Tuning a two-helix minibinder against a four-helix bundle

The target is a four-helix bundle protein from Thermaceae, possibly one domain of a larger chain. Its site is a mostly helical face where nonpolar side chains lie among charged ones, and the binder, a 70-residue minibinder, lays two helices against it.

Target sequence: MAEGRGQRAEGKKWQLAKTGFFALEDLEIYQLSVELAYEVYKLVKSFPDDEKYALTSQLKRASTSVTLNIAEGRGRGSDKDFAKFLFQARGSLLEVVAGFHLAERFGYIQRDHTQPIYATANDLASKLTAFIKTLGG

Starting binder: NDLEEEIEKYLERADVLSAELGFKVEELGEKYESGEASKAEVLAALNQLIERIEKARGEIADELEEFLDA

Backbone model:
């Protein structure tokens, strides 16, 4: 009867500001990238201060690069330009995963806290791959 | 579908880079845990690896853009 701990804010989706610009806020890959960046920024707060210009900075940069590449590609107005930028966004996801793998090895964070990052990154990478392939036709 | 098949070749080239990143990061983690490499050495190696991977990926992305513009 004492349930309820597992439902806290998991799956809660951040409400994005409605700009209407290029319908960016309606793209699932964009929404996921913003959620990923938010989680990265939250998790790296637990890292030692001496990582501020090292691993912390690199993880923040990689996660925001995913979001910014999706936005830049959408703003170009052609599917071919979009594909190039989605290709770049996909690569930045792997940099996020790689950085957290090292953070775990350094003892800054445990796998049960990074697992949601990996799950979101895998989902987003699959969606980016599928999206890029559709832009060829 | 011919365009999709050609795009897949660019994605496969990027997947090779991703596999390299994953393999090298695993190696760095093992060296850190064994004491063979310091944290500072691991982080420096990671930065150099990412810089090289990003450059290679950018070249592939430029080729993809040129292919699609043709």

Every structure and outcome here is a computed prediction, and none is a laboratory measurement. Each mutant carries one or two swaps in the binder and is compared with the working design, the best one so far.

The first mutant combines Y10F and E65R, and it is predicted to bind the target better. In helix 1, residue 10 only grazes the target's Phe87, as either Tyr or Phe. In helix 2, Glu65 pairs with the target's Lys84 but sits near the like-charged Asp81, whereas Arg65 forms a salt bridge with Asp81 and leans on Lys80 and Lys84. Turning repulsion into attraction plausibly helps, though the swaps arrive together. Both enter the working design.

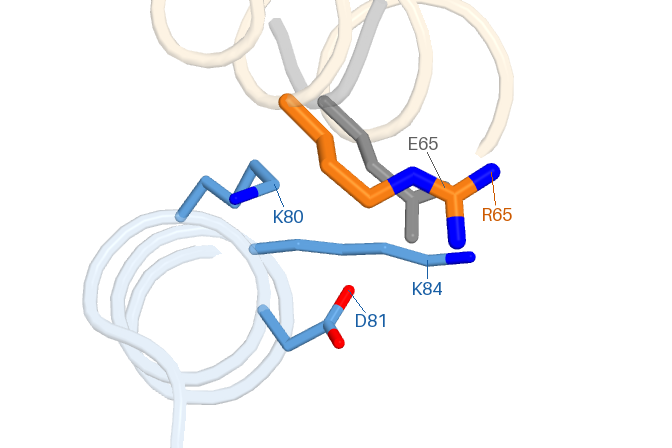
E65R beside the target's Lys80, Asp81 and Lys84, with the old side chain gray, the new one orange and target residues blue. These views use one predicted model apiece and draw its polar contacts as dashes; the description keeps to bonds found in a majority of the models.

With V42F and L64R, predicted binding suffers badly. In helix 2, Val42 normally rests against the target's Leu102 and Phe106, and Leu64 against its Ala83 and Phe87. The mutant has no reliable placement, so its contacts cannot be read. Extra bulk at one nonpolar patch or charge at the other could be responsible.

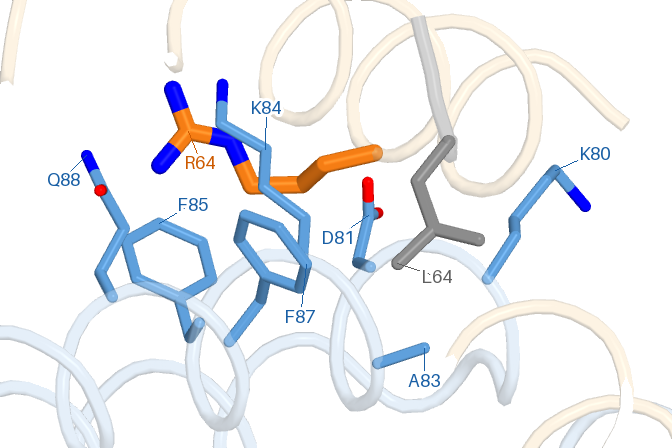
L64R, laid onto the earlier design's pose, near the target's Ala83, Lys84 and Phe87.

Computed against the working design, R57E is strongly negative for binding. From helix 2, Arg57 lies over the target's Phe87 and Gly91, hydrogen-bonds to Gln88 and the Gly91 backbone, and pairs with Glu95. Glu57 merely brushes the surface. This lone swap suggests that arginine's reach, hydrogen-bond donors and positive charge suit a spot where a shorter acid offers little.

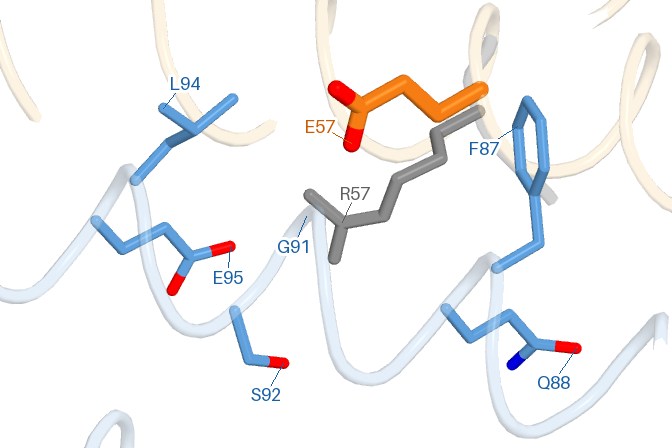
R57E among the target's Phe87, Gln88, Gly91 and Glu95.

R65Q likely makes the binder looser. Gln65 still touches the target's Lys84, but trades the Asp81 salt bridge for a hydrogen bond and loses Lys80. Either loss could matter, and Arg65 stays.

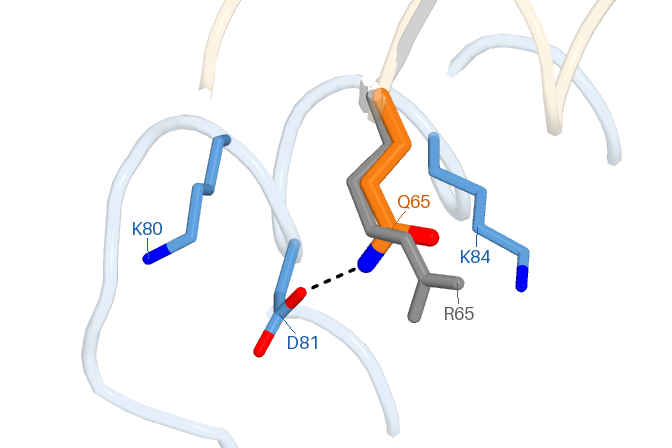
R65Q beside the target's Lys80, Asp81 and Lys84.

V25K and L64A together send predicted binding far down. Val25, in helix 1, sits against the target's Ala98 and Leu102, a poor place to bury a charge, while alanine at 64 would offer less surface to Ala83 and Phe87. No dependable pose emerges, and either swap could be the cause.

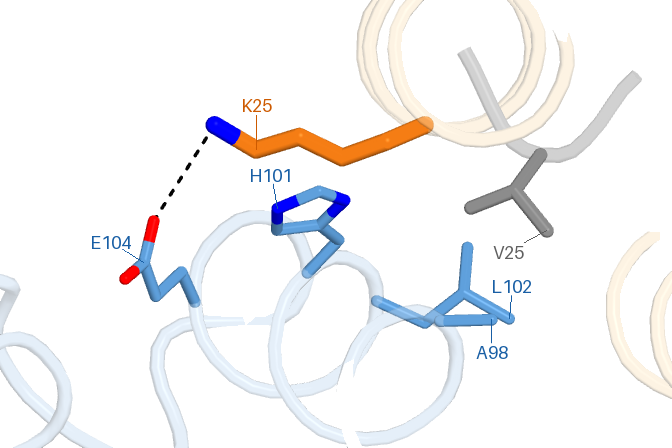
V25K near the target's Ala98, His101 and Leu102.

The mutant with A14W and G29E is predicted to bind much worse. Both original helix 1 residues are small and close to the target: Ala14 touches its Phe87, and the Gly29 backbone hydrogen-bonds to its Arg105. Larger side chains may hold the helix away, but the mutant's position is too uncertain to show this.

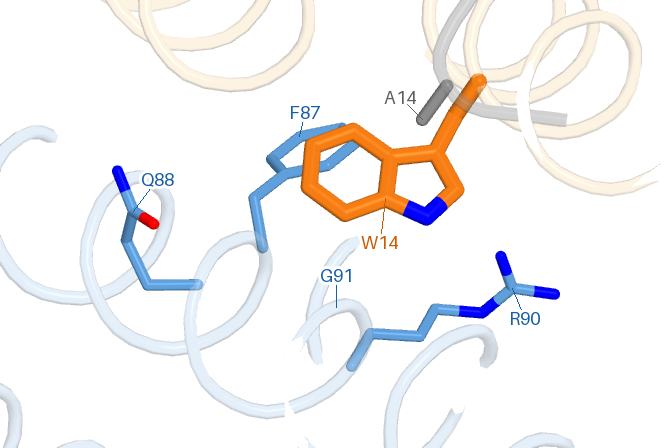
A14W near the target's Phe87, Arg90 and Gly91.

With K39V and E54R, both in helix 2, modelled binding is essentially unaffected. Val39 keeps the target's Phe106 but gives up lysine's contact and hydrogen bond with Tyr108. Glu54 pairs with the target's Arg61 while sitting near its Glu95, and Arg54 reverses this, pairing with Glu95 near Arg61. Either charge thus meets both attraction and repulsion, which may explain the tie. Neither swap is kept.

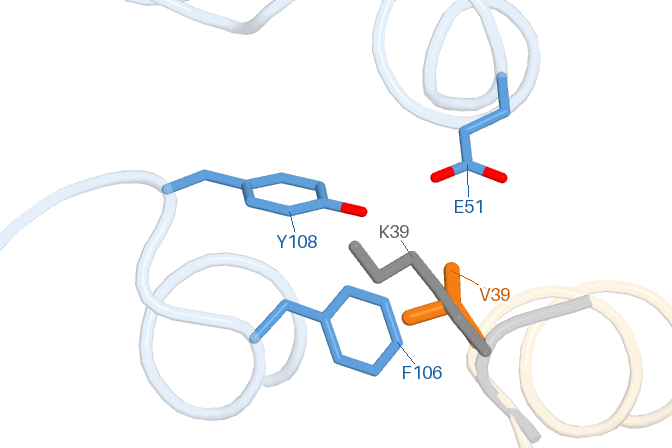
K39V near the target's Glu51, Phe106 and Tyr108.

The computed outcome for E33S with E54Y is strongly negative for binding. In helix 1, Ser33 makes a hydrogen bond to the target's Arg105 where glutamate makes a salt bridge. Tyr54 loses the target's Arg61 and Glu95 and only skims Gln88, and the binder's Arg57 loses its bond to the target's Gly91 backbone. Lost charge pairing may be the cost, but it cannot be assigned to one swap.

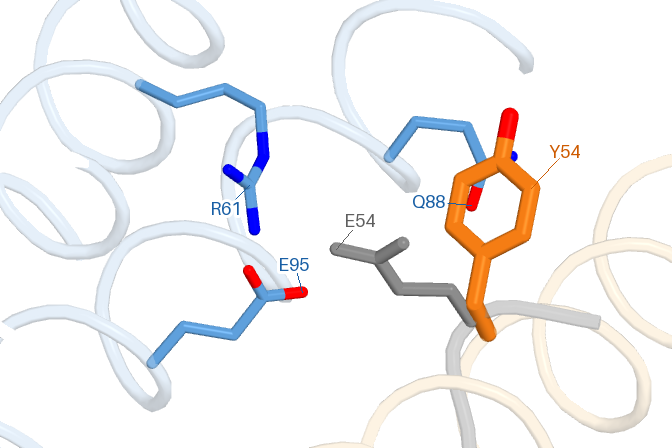
E54Y near the target's Arg61, Gln88 and Glu95.

E8P and E54P likely make a far looser binder. Pro8 abandons glutamate's salt bridge with the target's Lys133, and Pro54 abandons the one with its Arg61. Proline also lacks the backbone NH that helices use for hydrogen bonding, so these swaps, one in each helix, may distort the binder itself.

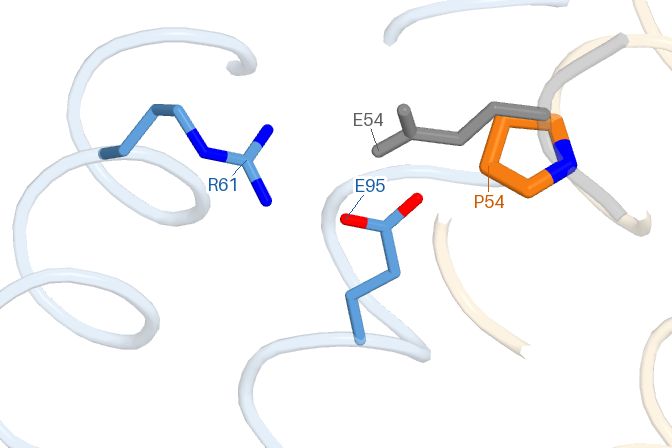
E54P near the target's Arg61 and Glu95.

E26G with K39V leaves predicted binding flat. Gly26, in helix 1, gives up a salt bridge to the target's Arg105, and Val39 again keeps Phe106 while losing Tyr108. Both lost interactions seem dispensable, the first perhaps because the binder's Glu33 also pairs with Arg105. The working design stands.

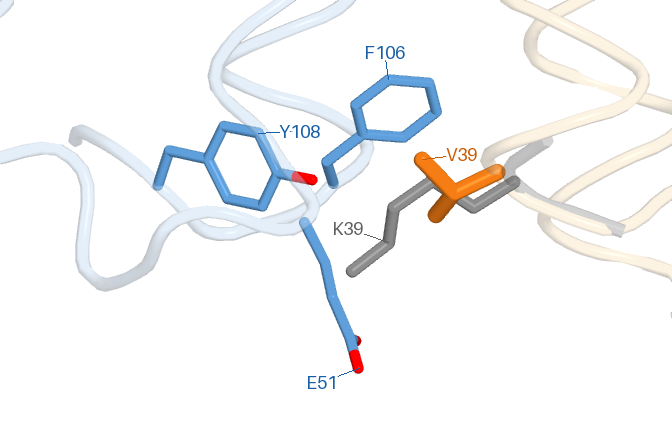
K39V, here paired with E26G, near the target's Glu51, Phe106 and Tyr108.

The G22L mutant is predicted to bind better. Gly22, in helix 1, makes no consistent contact, while Leu22 settles against the target's Leu94 and Ala98. It probably fills an empty space with nonpolar surface, and leucine also favors a helix more than glycine does. This swap, isolated from any other, joins the working design.

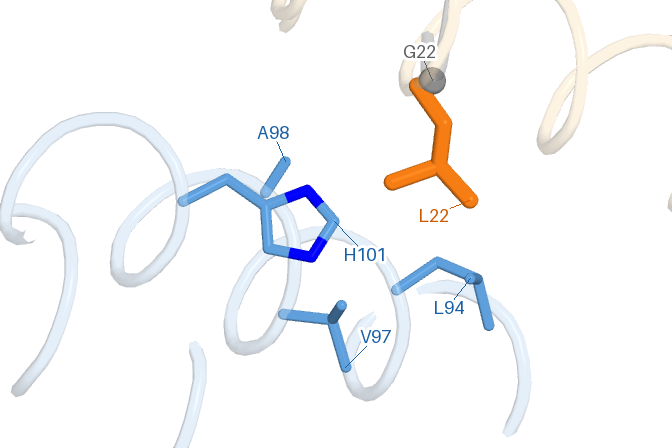
G22L among the target's Leu94, Val97, Ala98 and His101.

With E30N and A61L, predicted binding suffers heavily. Asn30, in helix 1, gains a hydrogen bond to the target's Arg105, which glutamate hardly reaches. Leu61, in helix 2, adds the target's Lys84 to alanine's contacts with Phe87 and Gln88. Elsewhere contacts come and go, with the binder's Leu21 leaving the target's Glu95. Crowding at 61 is conceivable, but the contacts do not explain so large a drop.

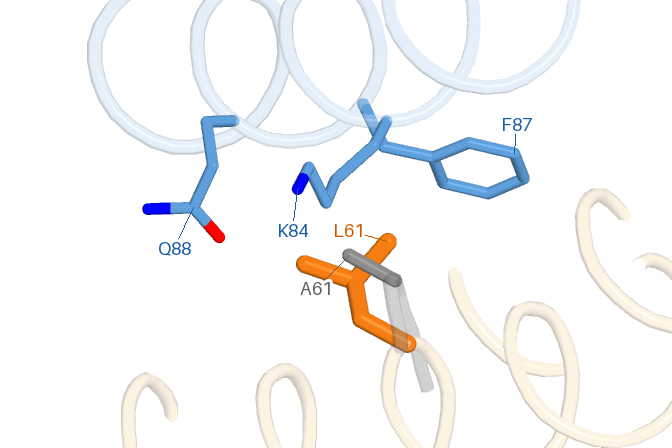
A61L beside the target's Lys84, Phe87 and Gln88.

Computed against the working design, A14G with L46F is positive for binding. Gly14 retains only a faint touch on the target's Phe87 and Arg90. In helix 2, Leu46 meets the target's Leu102, and Phe46 extends that contact across Ala98 and Gly99, whose smallness plausibly leaves room for a ring. Glycine might also let helix 1 settle differently, so the credit stays shared. Both swaps are carried forward.

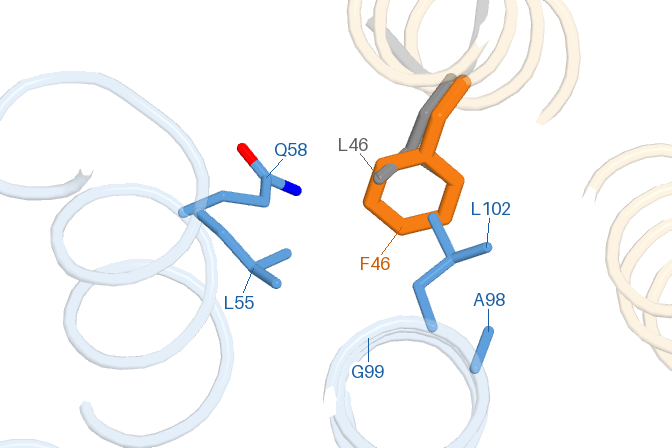
L46F among the target's Leu55, Gln58, Ala98, Gly99 and Leu102.

I7K likely makes the binder neither tighter nor looser. Near the start of helix 1, Ile7 rests on the target's Ile132, whereas Lys7 lies along Lys133 and hydrogen-bonds to the backbone of Lys133 and Leu135. The binder's Leu11 gains the target's Thr129 but loses Phe87. Gains and losses seem to cancel, and Ile7 remains.

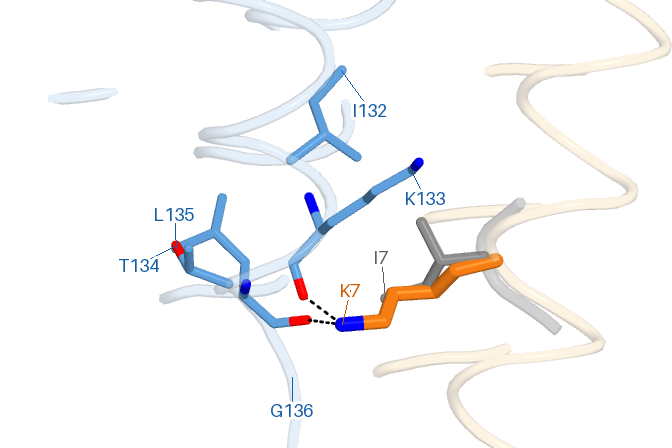
I7K near the target's Ile132, Lys133 and Leu135.

V25T with I60V leaves modelled binding level. Thr25, shaped much like valine, keeps the target's Leu102 and also touches Ala98. Val60, in helix 2, meets the target's Phe87 just as isoleucine does. These modest changes seem to preserve the fit, and neither is adopted.

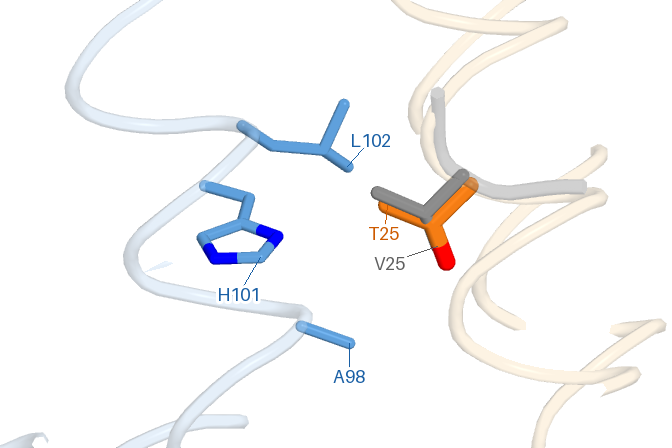
V25T near the target's Ala98, His101 and Leu102.

The R65H mutant is predicted to bind about the same. His65 replaces the salt bridge to the target's Asp81 with a hydrogen bond and nestles against Lys80, Asp81 and Lys84. Glutamine makes such a bond too, but loses Lys80 and fares worse. Broad contact plus a polar link to Asp81 may therefore matter more than a full positive charge. Arg65 is retained.

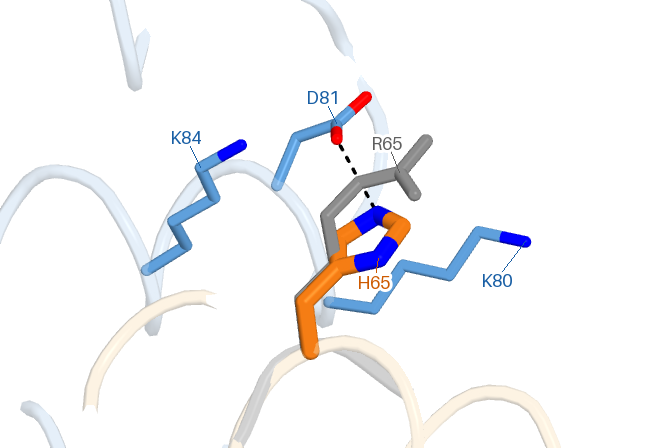
R65H beside the target's Lys80, Asp81 and Lys84.

With D15V and K39M, predicted binding suffers severely. Val15, in helix 1, loses aspartate's salt bridge to the target's Arg90, and Met39 holds neither Phe106 nor Tyr108. The binder's Leu11 and Leu21 also slip off the target's Phe87 and Leu94, respectively. Valine's tolerance at 39 casts suspicion on D15V, but valine keeps Phe106 and methionine does not, so the cause remains open.

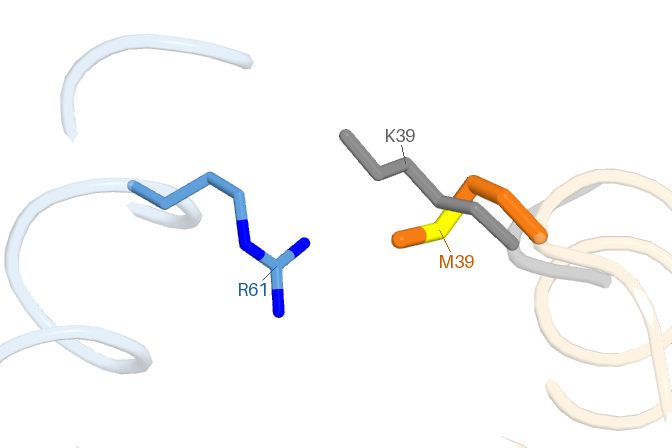
K39M, with the old binder laid onto the new pose, and the target's Arg61.

The computed outcome for L3V with Y32F, both in helix 1, is flat for binding. Val3 touches the target's Gly136 as leucine does, and Phe32 keeps tyrosine's contacts with the target's Arg105 and Phe106. The ring appears to suffice without its hydroxyl. Neither swap is kept.

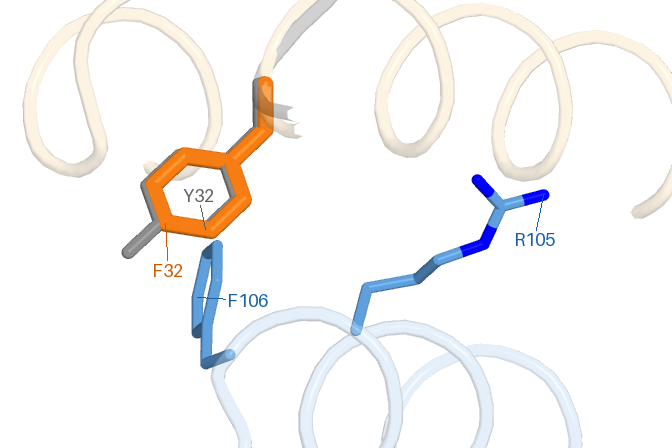
Y32F beside the target's Arg105 and Phe106.

E26D likely leaves the binder no tighter and no looser. The shorter Asp26 still pairs with the target's Arg105, although the binder's Gly29 loses its backbone hydrogen bond to that residue. Together with the glycine result, this suggests that position 26 is forgiving. Glu26 stays.

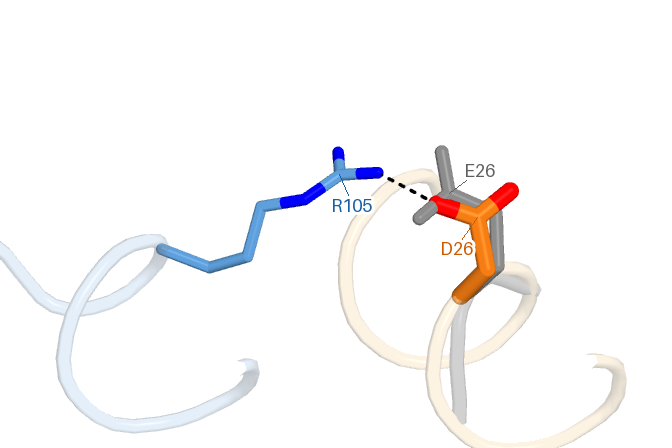
E26D beside the target's Arg105.

The best design overall carries Y10F, A14G, G22L, L46F and E65R. It is predicted to bind far better than the starting binder, and its interface is modelled with confidence.

Final binder: NDLEEEIEKFLERGDVLSAELLFKVEELGEKYESGEASKAEVLAAFNQLIERIEKARGEIADELREFLDA

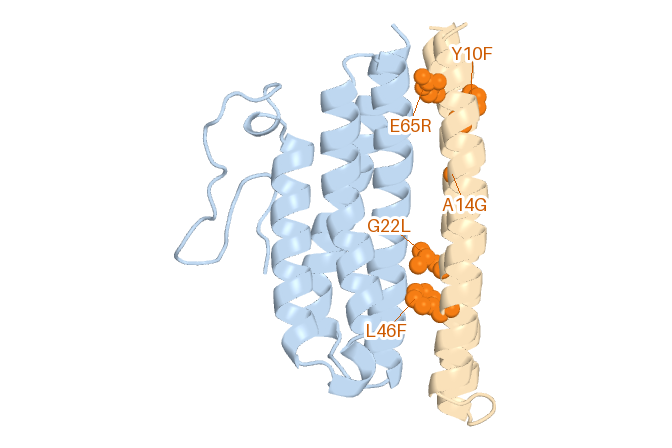
The whole final complex, with the target pale blue, the binder pale orange and the side chains that differ from the start as orange spheres.

The predictions favor a binder that covers this target's nonpolar stripe closely. Leu21 and Leu22 cover the target's Leu94 and Ala98, while Val25, Val42 and Phe46 gather around its Leu102. The binder's Tyr32, Val42 and Leu43 meet the target's Phe106, and its Leu11, Ile60, Ala61 and Leu64 surround the target's Phe87. Leucine at 22 is the clearest single gain, and phenylalanine at 46 is favored in combination with glycine at 14.

Among the binder's polar positions, the predictions favor arginine at 57, facing the target's Gln88, Gly91 and Glu95, and arginine or histidine at 65, spanning Lys80, Asp81 and Lys84. Acids at binder positions 8, 15 and 33 pair with the target's Lys133, Arg90 and Arg105, respectively, and either charge seems acceptable at 54, though none of these is tested alone. Positions 3, 7 and 26 allow some freedom.

The predictions argue directly against glutamate at 57 and glutamine at 65. More tentatively, since the evidence comes from paired swaps, they discourage prolines within the helices, charges at the nonpolar positions 25 and 64, shrinking Leu64, and added bulk at 14, 29, 42 and 61, where the binder already sits close to the target.